Scientist: The target is a DUF3168 domain-containing protein from an unclassified Paenibacillus: MKAIMPTQTALYNFLKGNATLISKVKGVFDEVPQDQAFPYVVFGEFTSTPYKTFGRGGENVEAVIWVCSRYKGFKEAIDIGGVITELLDGDVDTKLTIAGYEHVMTKYKSAQTQRDNDGTTRYAILTFDILVQKQ

The starting nanobody, numbered sequentially along its chain, is: QVKLQESGGGLVQPGGSLRLSCASSVPISELFGMGWYRQAPGKQRELVAGILVGGITDYADSVKGRFTISRDDAKNTVFLQMNSLTTEDTAVYYCNAIFFDETGVLEYWGQGTQVTVSS

Here is the predicted structure of the unmutated complex.
């Protein structure tokens, strides 16, 4: 669990610092404000699994990222999800600054679309594995 | 299944050099990392050196500056260059590979190669 908050903070800073993404959304959030305008990005569940390599401990942080949209159809959610995926799916080439850890790589794991219960909100739900080692 | 084959061990005089090789049955670009461990008689197995995807390396303090780990993706092989050898480097050297897949972390080991440093 020690790597979860540093990793979420790094993802927040990385996504919020990207001009293309920020031009397409009304915000990037951990907790969505009341009455937040669509579309937006919000962090979902984070899961951490420890591993050891070569005398150092590390964590695999599984990060879930939600794109939330009120566009009629999935086009907007998928387009924004594509931007996020392109930004993060760099294996060893995309470097996140994660306090107290070396970022080893990011792996794109999966994506799915979903509607909410009333059918008005469309989601793109993205999952990444972020592999880190203690400094 | 990842199969690892070590080579390059042998007998060498103190101050000498050896280069160990570890060939992998799968492309090493698909592995999370590869490394070398050693076990001397009466001692526990210990890390010597490791190299991760992206080129991050780790060395045991006892070998820093003398040993160099490297990888050659085209040859599908990891190397350990061992310089300035002493009798304390005498051990069986094991190649290790780390693979991540949907089931988690998997480790693979070679059979080992003997390095003996003596006069």
């Amino acid at each position: 669990m020690k790597a979860i908050m540093p990793t979420q903070t790094a993802l927040y800073n990385f996504l919020k610092g990207n001009a293309t993404l920020i031009s397409k959304v009304k915000g990037v959030f951990d907790e969505v404000p009341q009455d937040q305008a669509f579309p937006y990005v919000v962090f979902g569940e984070f899961t951490s699994t420890p591993y050891k390599t070569f005398g150092r401990g590390g964590e695999n942080v599984e990060a879930v990222i939600w794109v939330c949209s009120r566009y009629k159809g999935f086009k907007e959610a998928i387009d924004i999800g594509g931007v996020i995926t392109e930004l993060l799916d760099g294996d060893v080439d995309t470097k996140l600054t994660i306090a107290g850890y070396e970022h080893v790589m990011t792996k794109y794991k999966s994506a799915q679309t979903q509607r909410d219960n009333d059918g008005t909100t469309r989601y793109a739900i993205l999952t990444f594995d972020i592999l880190v080692q203690k400094q | 299944q990842v199969k690892l084959q070590e080579s390059g061990g042998g007998l060498v005089q103190p101050g000498g050099s050896l280069r160990l090789s570890c060939a992998s049955s799968v492309p090493i670009s698909e592995l999370f990392g590869m490394g070398w461990y050693r076990q001397a008689p009466g001692k526990q197995r210990e890390l010597v050196a490791g190299i991760l995807v992206g080129g991050i390396t780790d060395y045991a303090d006892s070998v820093k500056g003398r040993f160099t780990i490297s990888r050659d993706d085209a040859k599908n092989t990891v190397f350990l260059q061992m310089n300035s050898l002493t009798t304390e480097d005498t051990a069986v050297y094991y190649c290790n590979a780390i693979f991540f897949d949907e089931t988690g972390v998997l480790e693979y080991w070679g059979q080992g190669t003997q390095v003996t440093v003596s006069s």

Colleague: Every structure and outcome here is a prediction, with no experimental measurement behind it.

Scientist: What happens in the first trial, with Ile56→Arg/Phe100→Trp in the binder?

Colleague: The design is predicted to bind better and becomes the baseline. In CDR2, Ile56 hardly reaches the target, whereas arginine hydrogen-bonds to the backbone of target Lys134 and rests against the target's own Arg56, despite their like charges. In CDR3, the larger Trp100 ring keeps target Tyr51 and Leu131 and adds Asn60. Either change could account for the gain.

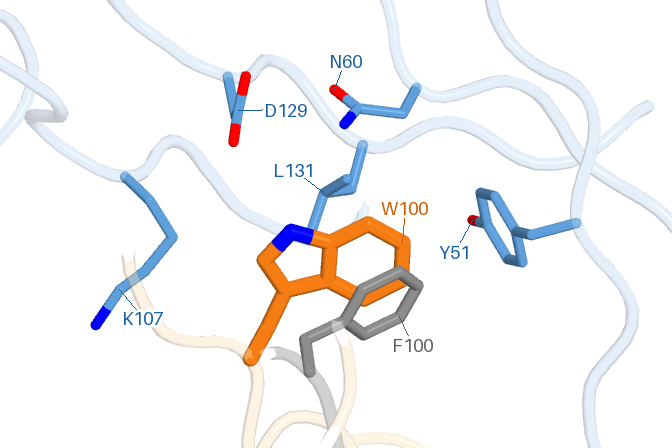
Binder Phe100→Trp, with the old side chain gray and the new one orange, beside target Tyr51, Asn60 and Leu131 in blue. Throughout, dashed lines are the polar contacts of just the one model drawn; the text counts only contacts that most of the models share.

Scientist: From there, what about Arg56→Ile/Ile98→Val?

Colleague: That is computed to be very unfavorable, so the baseline stays. Binder Ile56 touches target Glu102 but gives up the bond to Lys134. Val98, in CDR3, meets target Thr53 and Phe54 just as isoleucine does, making the lost arginine the likelier cause.

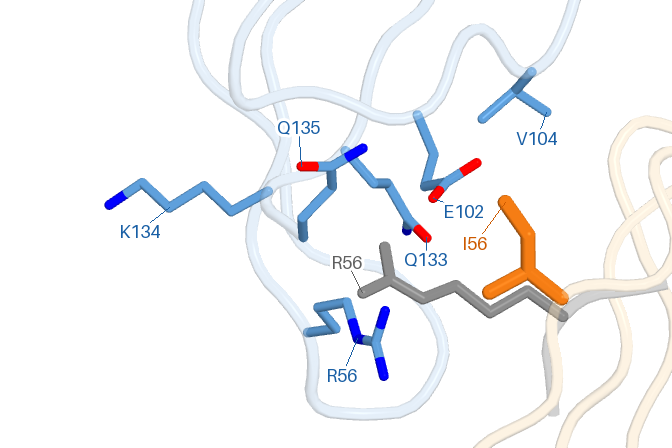
Binder Arg56→Ile near target Arg56, Glu102 and Lys134.

Scientist: And Phe32→Ser/Gly50→Phe?

Colleague: It is far inferior by the score. In the baseline, CDR1's Phe32 lies across target Tyr51, Thr53, Val104, Met105 and Leu131, while CDR2's Gly50 grazes target Phe54. The variant cannot be placed reliably on the target, so lost hydrophobic packing and crowding at position 50 are only possible explanations.

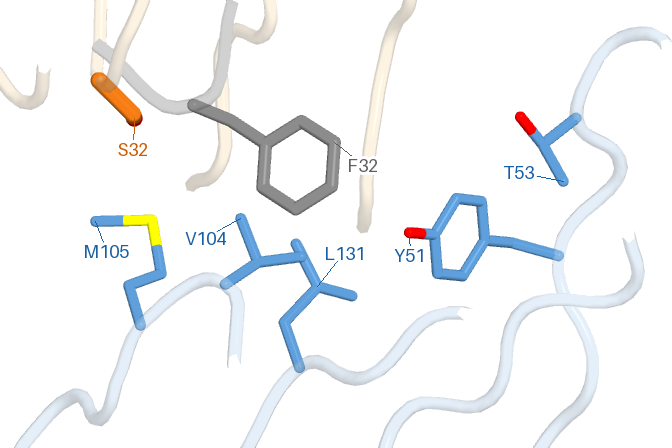
Binder Phe32→Ser with target Tyr51, Val104, Met105 and Leu131.

Scientist: How does Gly54→Asn/Val105→Gln fare?

Colleague: This pair is expected to enhance affinity greatly, and both changes join the baseline. Neither old residue has a stable contact. Now Asn54 in CDR2 hydrogen-bonds to the backbone of target His103 and leans on Val104, while Gln105 in CDR3 bonds to target Thr53 and the backbone of Lys52. Binder Arg56 also gains a bond to target Gln133. Amides both donate and accept hydrogen bonds, which plausibly suits these target strands, though the two contributions cannot be separated.

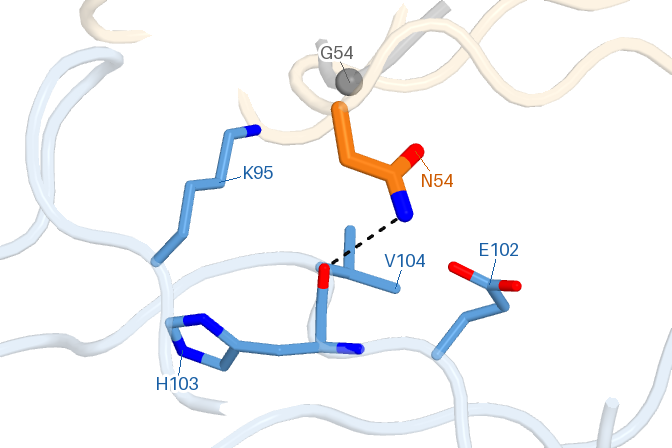
Binder Gly54→Asn beside target His103 and Val104.

Scientist: What does Gly33→Leu/Trp100→Met do?

Colleague: It is predicted to be very harmful. Met100 keeps target Tyr51, Leu131 and a backbone hydrogen bond to Lys107, but loses the packing that tryptophan has against Asn60 and Lys107. Leu33 in CDR1 reaches target Phe54, yet binder Leu52 and Val53 both leave target Val104. The missing ring and the added bulk may each cost something.

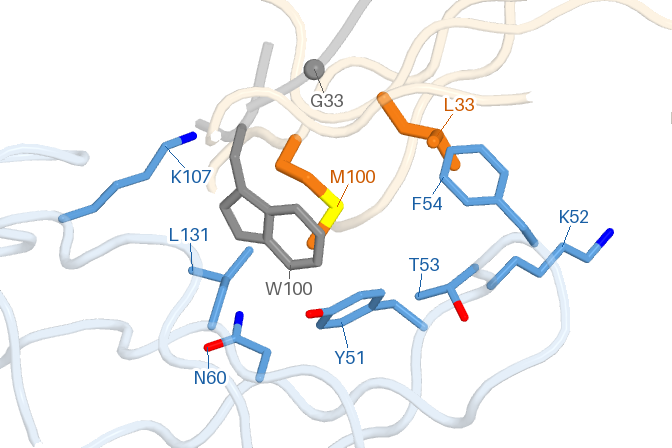
Binder Gly33→Leu/Trp100→Met with target Tyr51, Phe54, Asn60 and Lys107.

Scientist: What about Ile98→Val/Glu102→Leu?

Colleague: These CDR3 changes are predicted to be harmless but offer no clear gain, so neither is kept. Val98 still meets target Phe54, and Leu102 settles against target Lys109, which the glutamate only skims. This supports the inference that losing binder Arg56 is the trouble in the earlier valine trial.

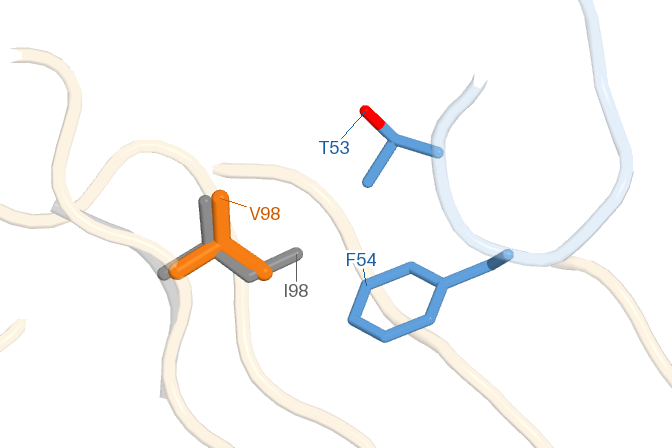
Binder Ile98→Val next to target Thr53 and Phe54.

Scientist: And Ser29→Tyr/Gly50→Met?

Colleague: That design is predicted to bind worse. Tyr29 in CDR1, like serine, only brushes target Val92. Met50 packs against target Phe54, but binder Arg56 loses its packing with target Arg56 and Gln133, as does binder Trp100 with target Lys107. Filling the space beside Phe54 may shift the surrounding loops.

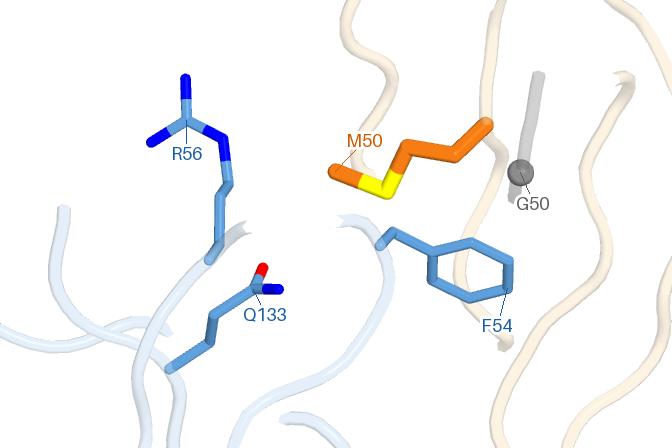
Binder Gly50→Met near target Phe54, Arg56 and Gln133.

Scientist: What comes of Arg56→Ile/Trp100→Tyr?

Colleague: The changes are expected to reduce affinity sharply. Isoleucine touches target Glu102, but its side chain cannot replace arginine's hydrogen bonds to Gln133 and Lys134. Of tryptophan's target partners, tyrosine retains only Leu131. Both sites lose contacts, so neither can take all the blame.

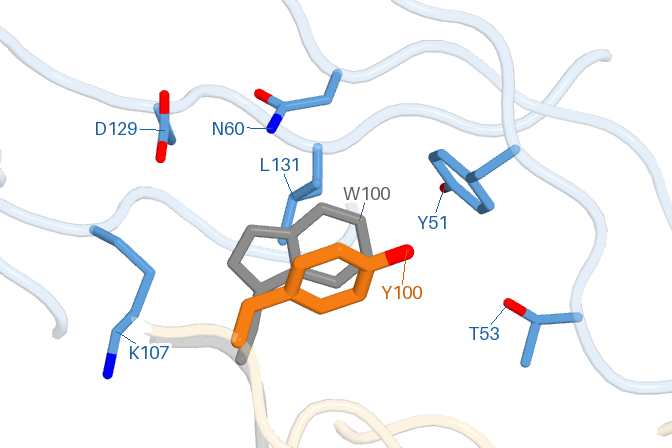
Binder Trp100→Tyr among target Tyr51, Asn60, Lys107 and Leu131.

Scientist: How about Val53→Phe/Trp100→Tyr?

Colleague: By the score, it is far inferior. Phe53 in CDR2 adds target Val92 to valine's partners, Val104 and Met105. Tyr100 hydrogen-bonds to target Asn60 but leaves Tyr51 and Lys107, and the binder's bonds to target Gln133 and Thr53 disappear too. The new contacts apparently do not compensate.

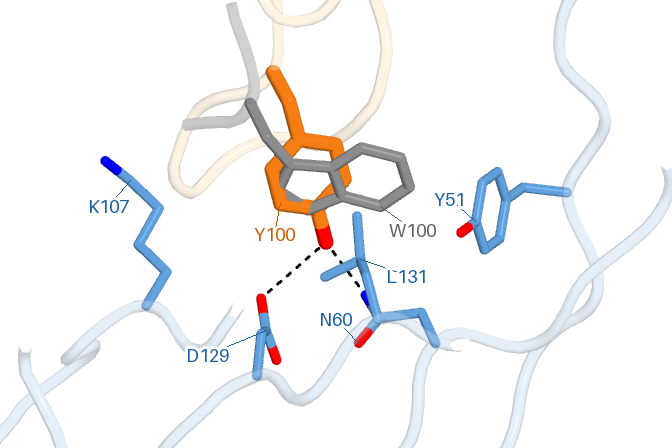
Binder Trp100→Tyr with target Tyr51, Asn60 and Lys107.

Scientist: What happens with Phe32→Glu/Thr57→Val?

Colleague: The pair is computed to be strongly unfavorable. Glu32 forms a salt bridge with target Lys107 but loses Thr53 and Val104. Position 57 in CDR2, previously marginal, gains a backbone hydrogen bond to target Arg56, while binder Gln105 loses its bond to target Thr53. Putting a charge on a largely hydrophobic patch probably costs more than the bridge returns.

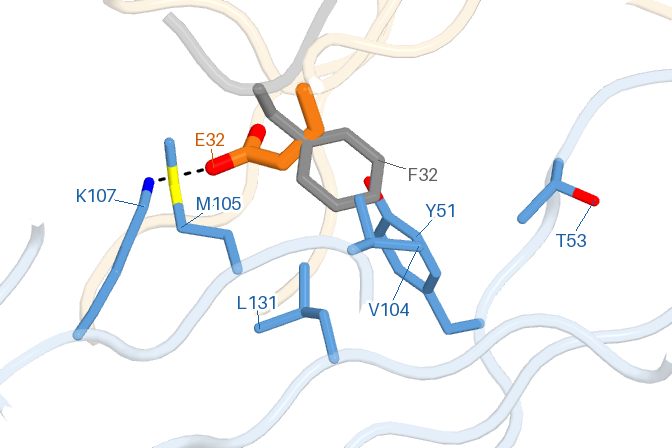
Binder Phe32→Glu beside target Tyr51, Val104, Met105 and Lys107.

Scientist: And Arg56→Asn/Trp100→Tyr?

Colleague: This variant is predicted to bind much worse. The shorter Asn56 hydrogen-bonds to target Glu102 instead of Gln133 and Lys134. Tyr100 keeps its backbone bond to target Lys107 but packs only against Leu131. Every tyrosine variant here loses target Tyr51, suggesting that tryptophan's breadth matters, although each carries a second change.

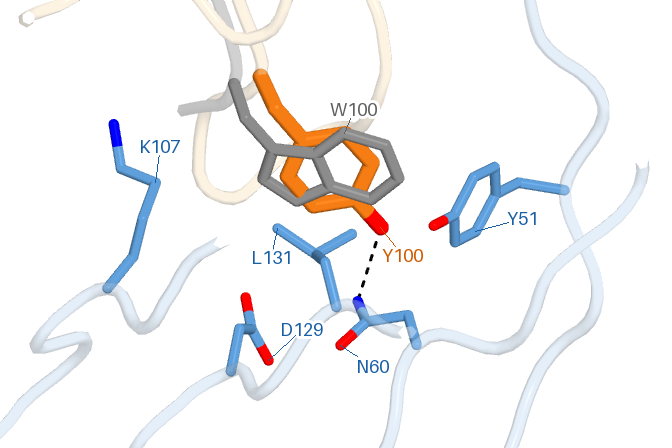
Binder Trp100→Tyr near target Tyr51, Lys107 and Leu131.

Scientist: What does Asn54→Phe/Glu102→Tyr give?

Colleague: It is predicted to be markedly harmful. Phe54 lies against target Glu102 and Val104, but the hydrogen bond to His103 is gone, and binder Arg56 lets go of target Gln133. Tyr102 stays as peripheral as the glutamate, which points toward position 54.

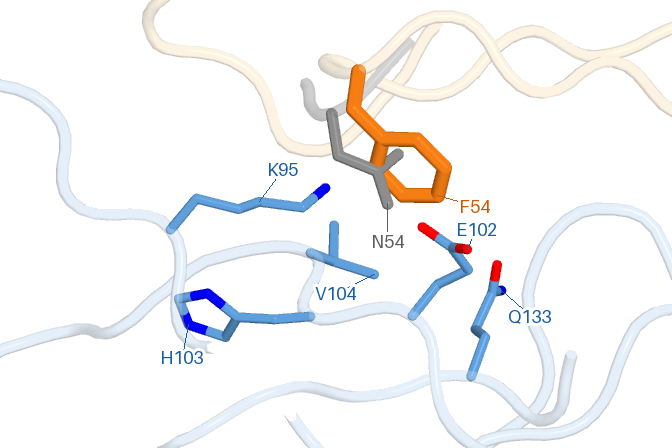
Binder Asn54→Phe with target Glu102, His103 and Val104.

Scientist: How does Leu31→Pro/Gly35→Asp turn out?

Colleague: These CDR1 changes are computed to be highly unfavorable. Beforehand, Leu31 just skims target Met105, and Gly35 target Phe54. Afterward there is no dependable bound arrangement to interpret. Proline might distort the loop, and aspartate might bury a charge beside the target's aromatic ring.

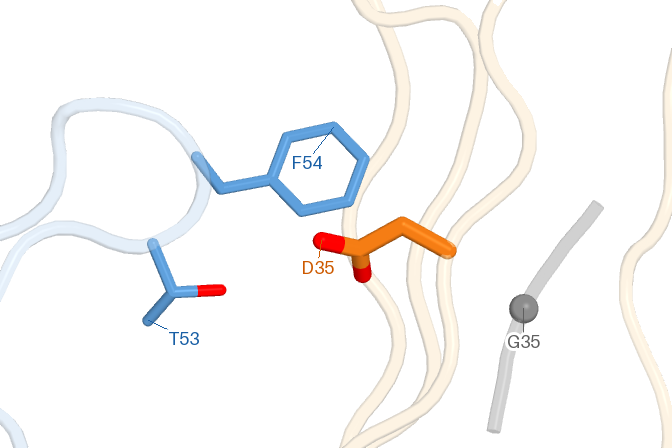
Binder Gly35→Asp with target Thr53 and Phe54.

Scientist: What about Ser29→Lys/Asn54→Asp?

Colleague: That is expected to reduce affinity substantially. Lys29 remains at the fringe. Asp54 keeps target Val104 but loses the His103 bond, and binder Arg56 loses its bond to target Lys134. Aspartate has nearly asparagine's shape but is charged and lacks its donor group, so the site probably prefers the neutral amide.

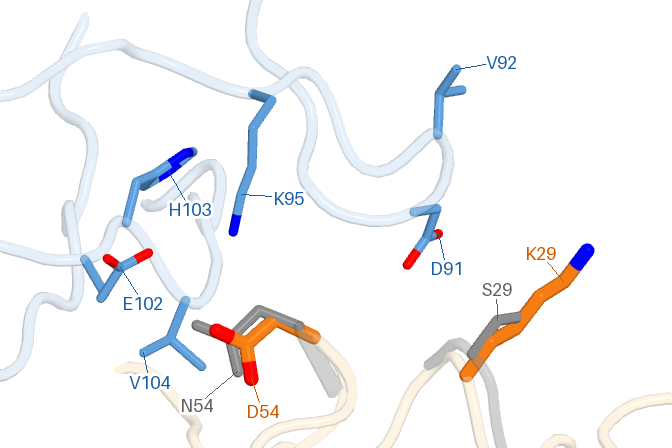
Binder Ser29→Lys/Asn54→Asp near target Val92, His103 and Val104.

Scientist: And Phe32→Leu/Gly35→Gln?

Colleague: The result is far inferior by the score. Leu32 keeps phenylalanine's target partners except Thr53. Gln35 hydrogen-bonds to the backbone of target Phe54, but the binder's framework Tyr37 loses contact with that residue. Leucine may cover its patch less fully, or glutamine may disturb the fit around Phe54.

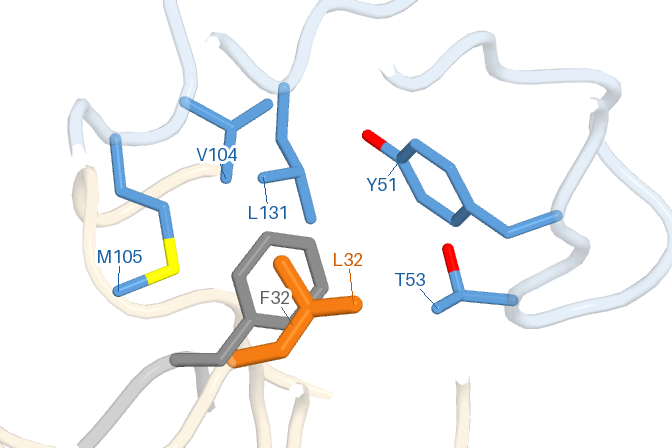
Binder Phe32→Leu among target Tyr51, Thr53, Met105 and Leu131.

Scientist: What is the effect of Phe32→Glu/Asp101→Tyr?

Colleague: It is predicted to be harmful. Glu32 again trades target Thr53 and Val104 for a salt bridge with Lys107, while binder Trp100 stops packing against target Lys107 and Leu131. In CDR3, Asp101 grazes target Asp129, and its replacement finds no lasting partner. Losing the Phe32 ring again seems the likelier problem.

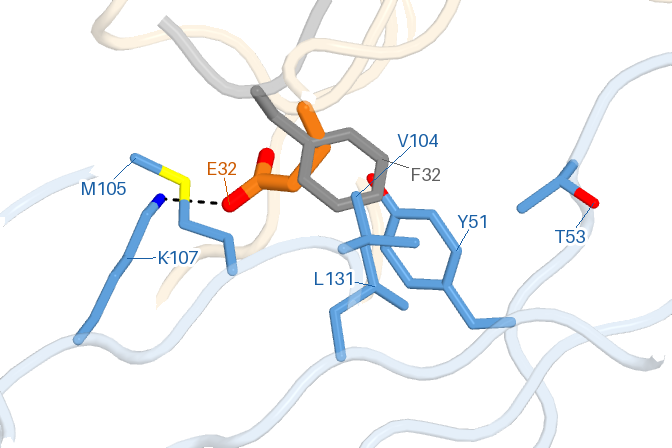
Binder Phe32→Glu with target Thr53, Val104, Lys107 and Leu131.

Scientist: How does Asp58→Pro/Asn96→Leu fare?

Colleague: The design is predicted to bind worse. Pro58 in CDR2 still touches target Arg56 but cannot form aspartate's salt bridge. Leu96 in CDR3 turns a glancing contact with target Phe54 into packing, yet binder Arg56 loses its grip on target Arg56 and Gln133. Binder Asp58 may help the two arginines tolerate each other.

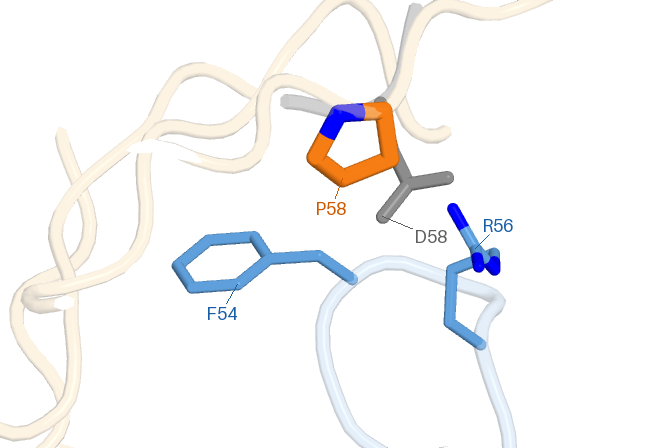
Binder Asp58→Pro beside target Phe54 and Arg56.

Scientist: Which design is best overall?

Colleague: The one carrying Gly54→Asn/Ile56→Arg/Phe100→Trp/Val105→Gln. It is predicted to bind far better than the start, with a confidently modelled interface: QVKLQESGGGLVQPGGSLRLSCASSVPISELFGMGWYRQAPGKQRELVAGILVNGRTDYADSVKGRFTISRDDAKNTVFLQMNSLTTEDTAVYYCNAIFWDETGQLEYWGQGTQVTVSS

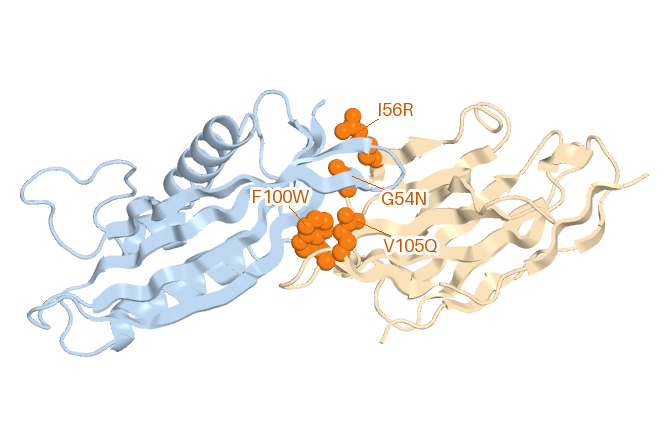
The whole final complex, with the target pale blue, the binder pale orange and side chains that differ from the start as orange spheres.

Scientist: So what does this target want from a binder?

Colleague: The predictions favor broad aromatic side chains at binder positions 32 and 100. Phenylalanine and tryptophan share target Tyr51 and Leu131, with the first extending to Val104 and Met105 and the second to Asn60 and Lys107. Binder Tyr37, Leu47, Leu52 and Ile98 give target Phe54 a hydrophobic surround, and valine appears tolerable at 98.

Around that core, they favor hydrogen bonds to the target's backbone, from binder Asn54 to His103, binder Gln105 to Lys52 and binder Arg56 to Lys134. Binder Asp58 supplies a negative partner for target Arg56.

They disfavor designs with smaller or charged residues at binder position 32, smaller ones at 100, replacements for Asn54, Arg56 or Asp58, or side chains added at glycines 33, 35 and 50. Because every trial pairs two changes, these preferences for individual positions remain inferences.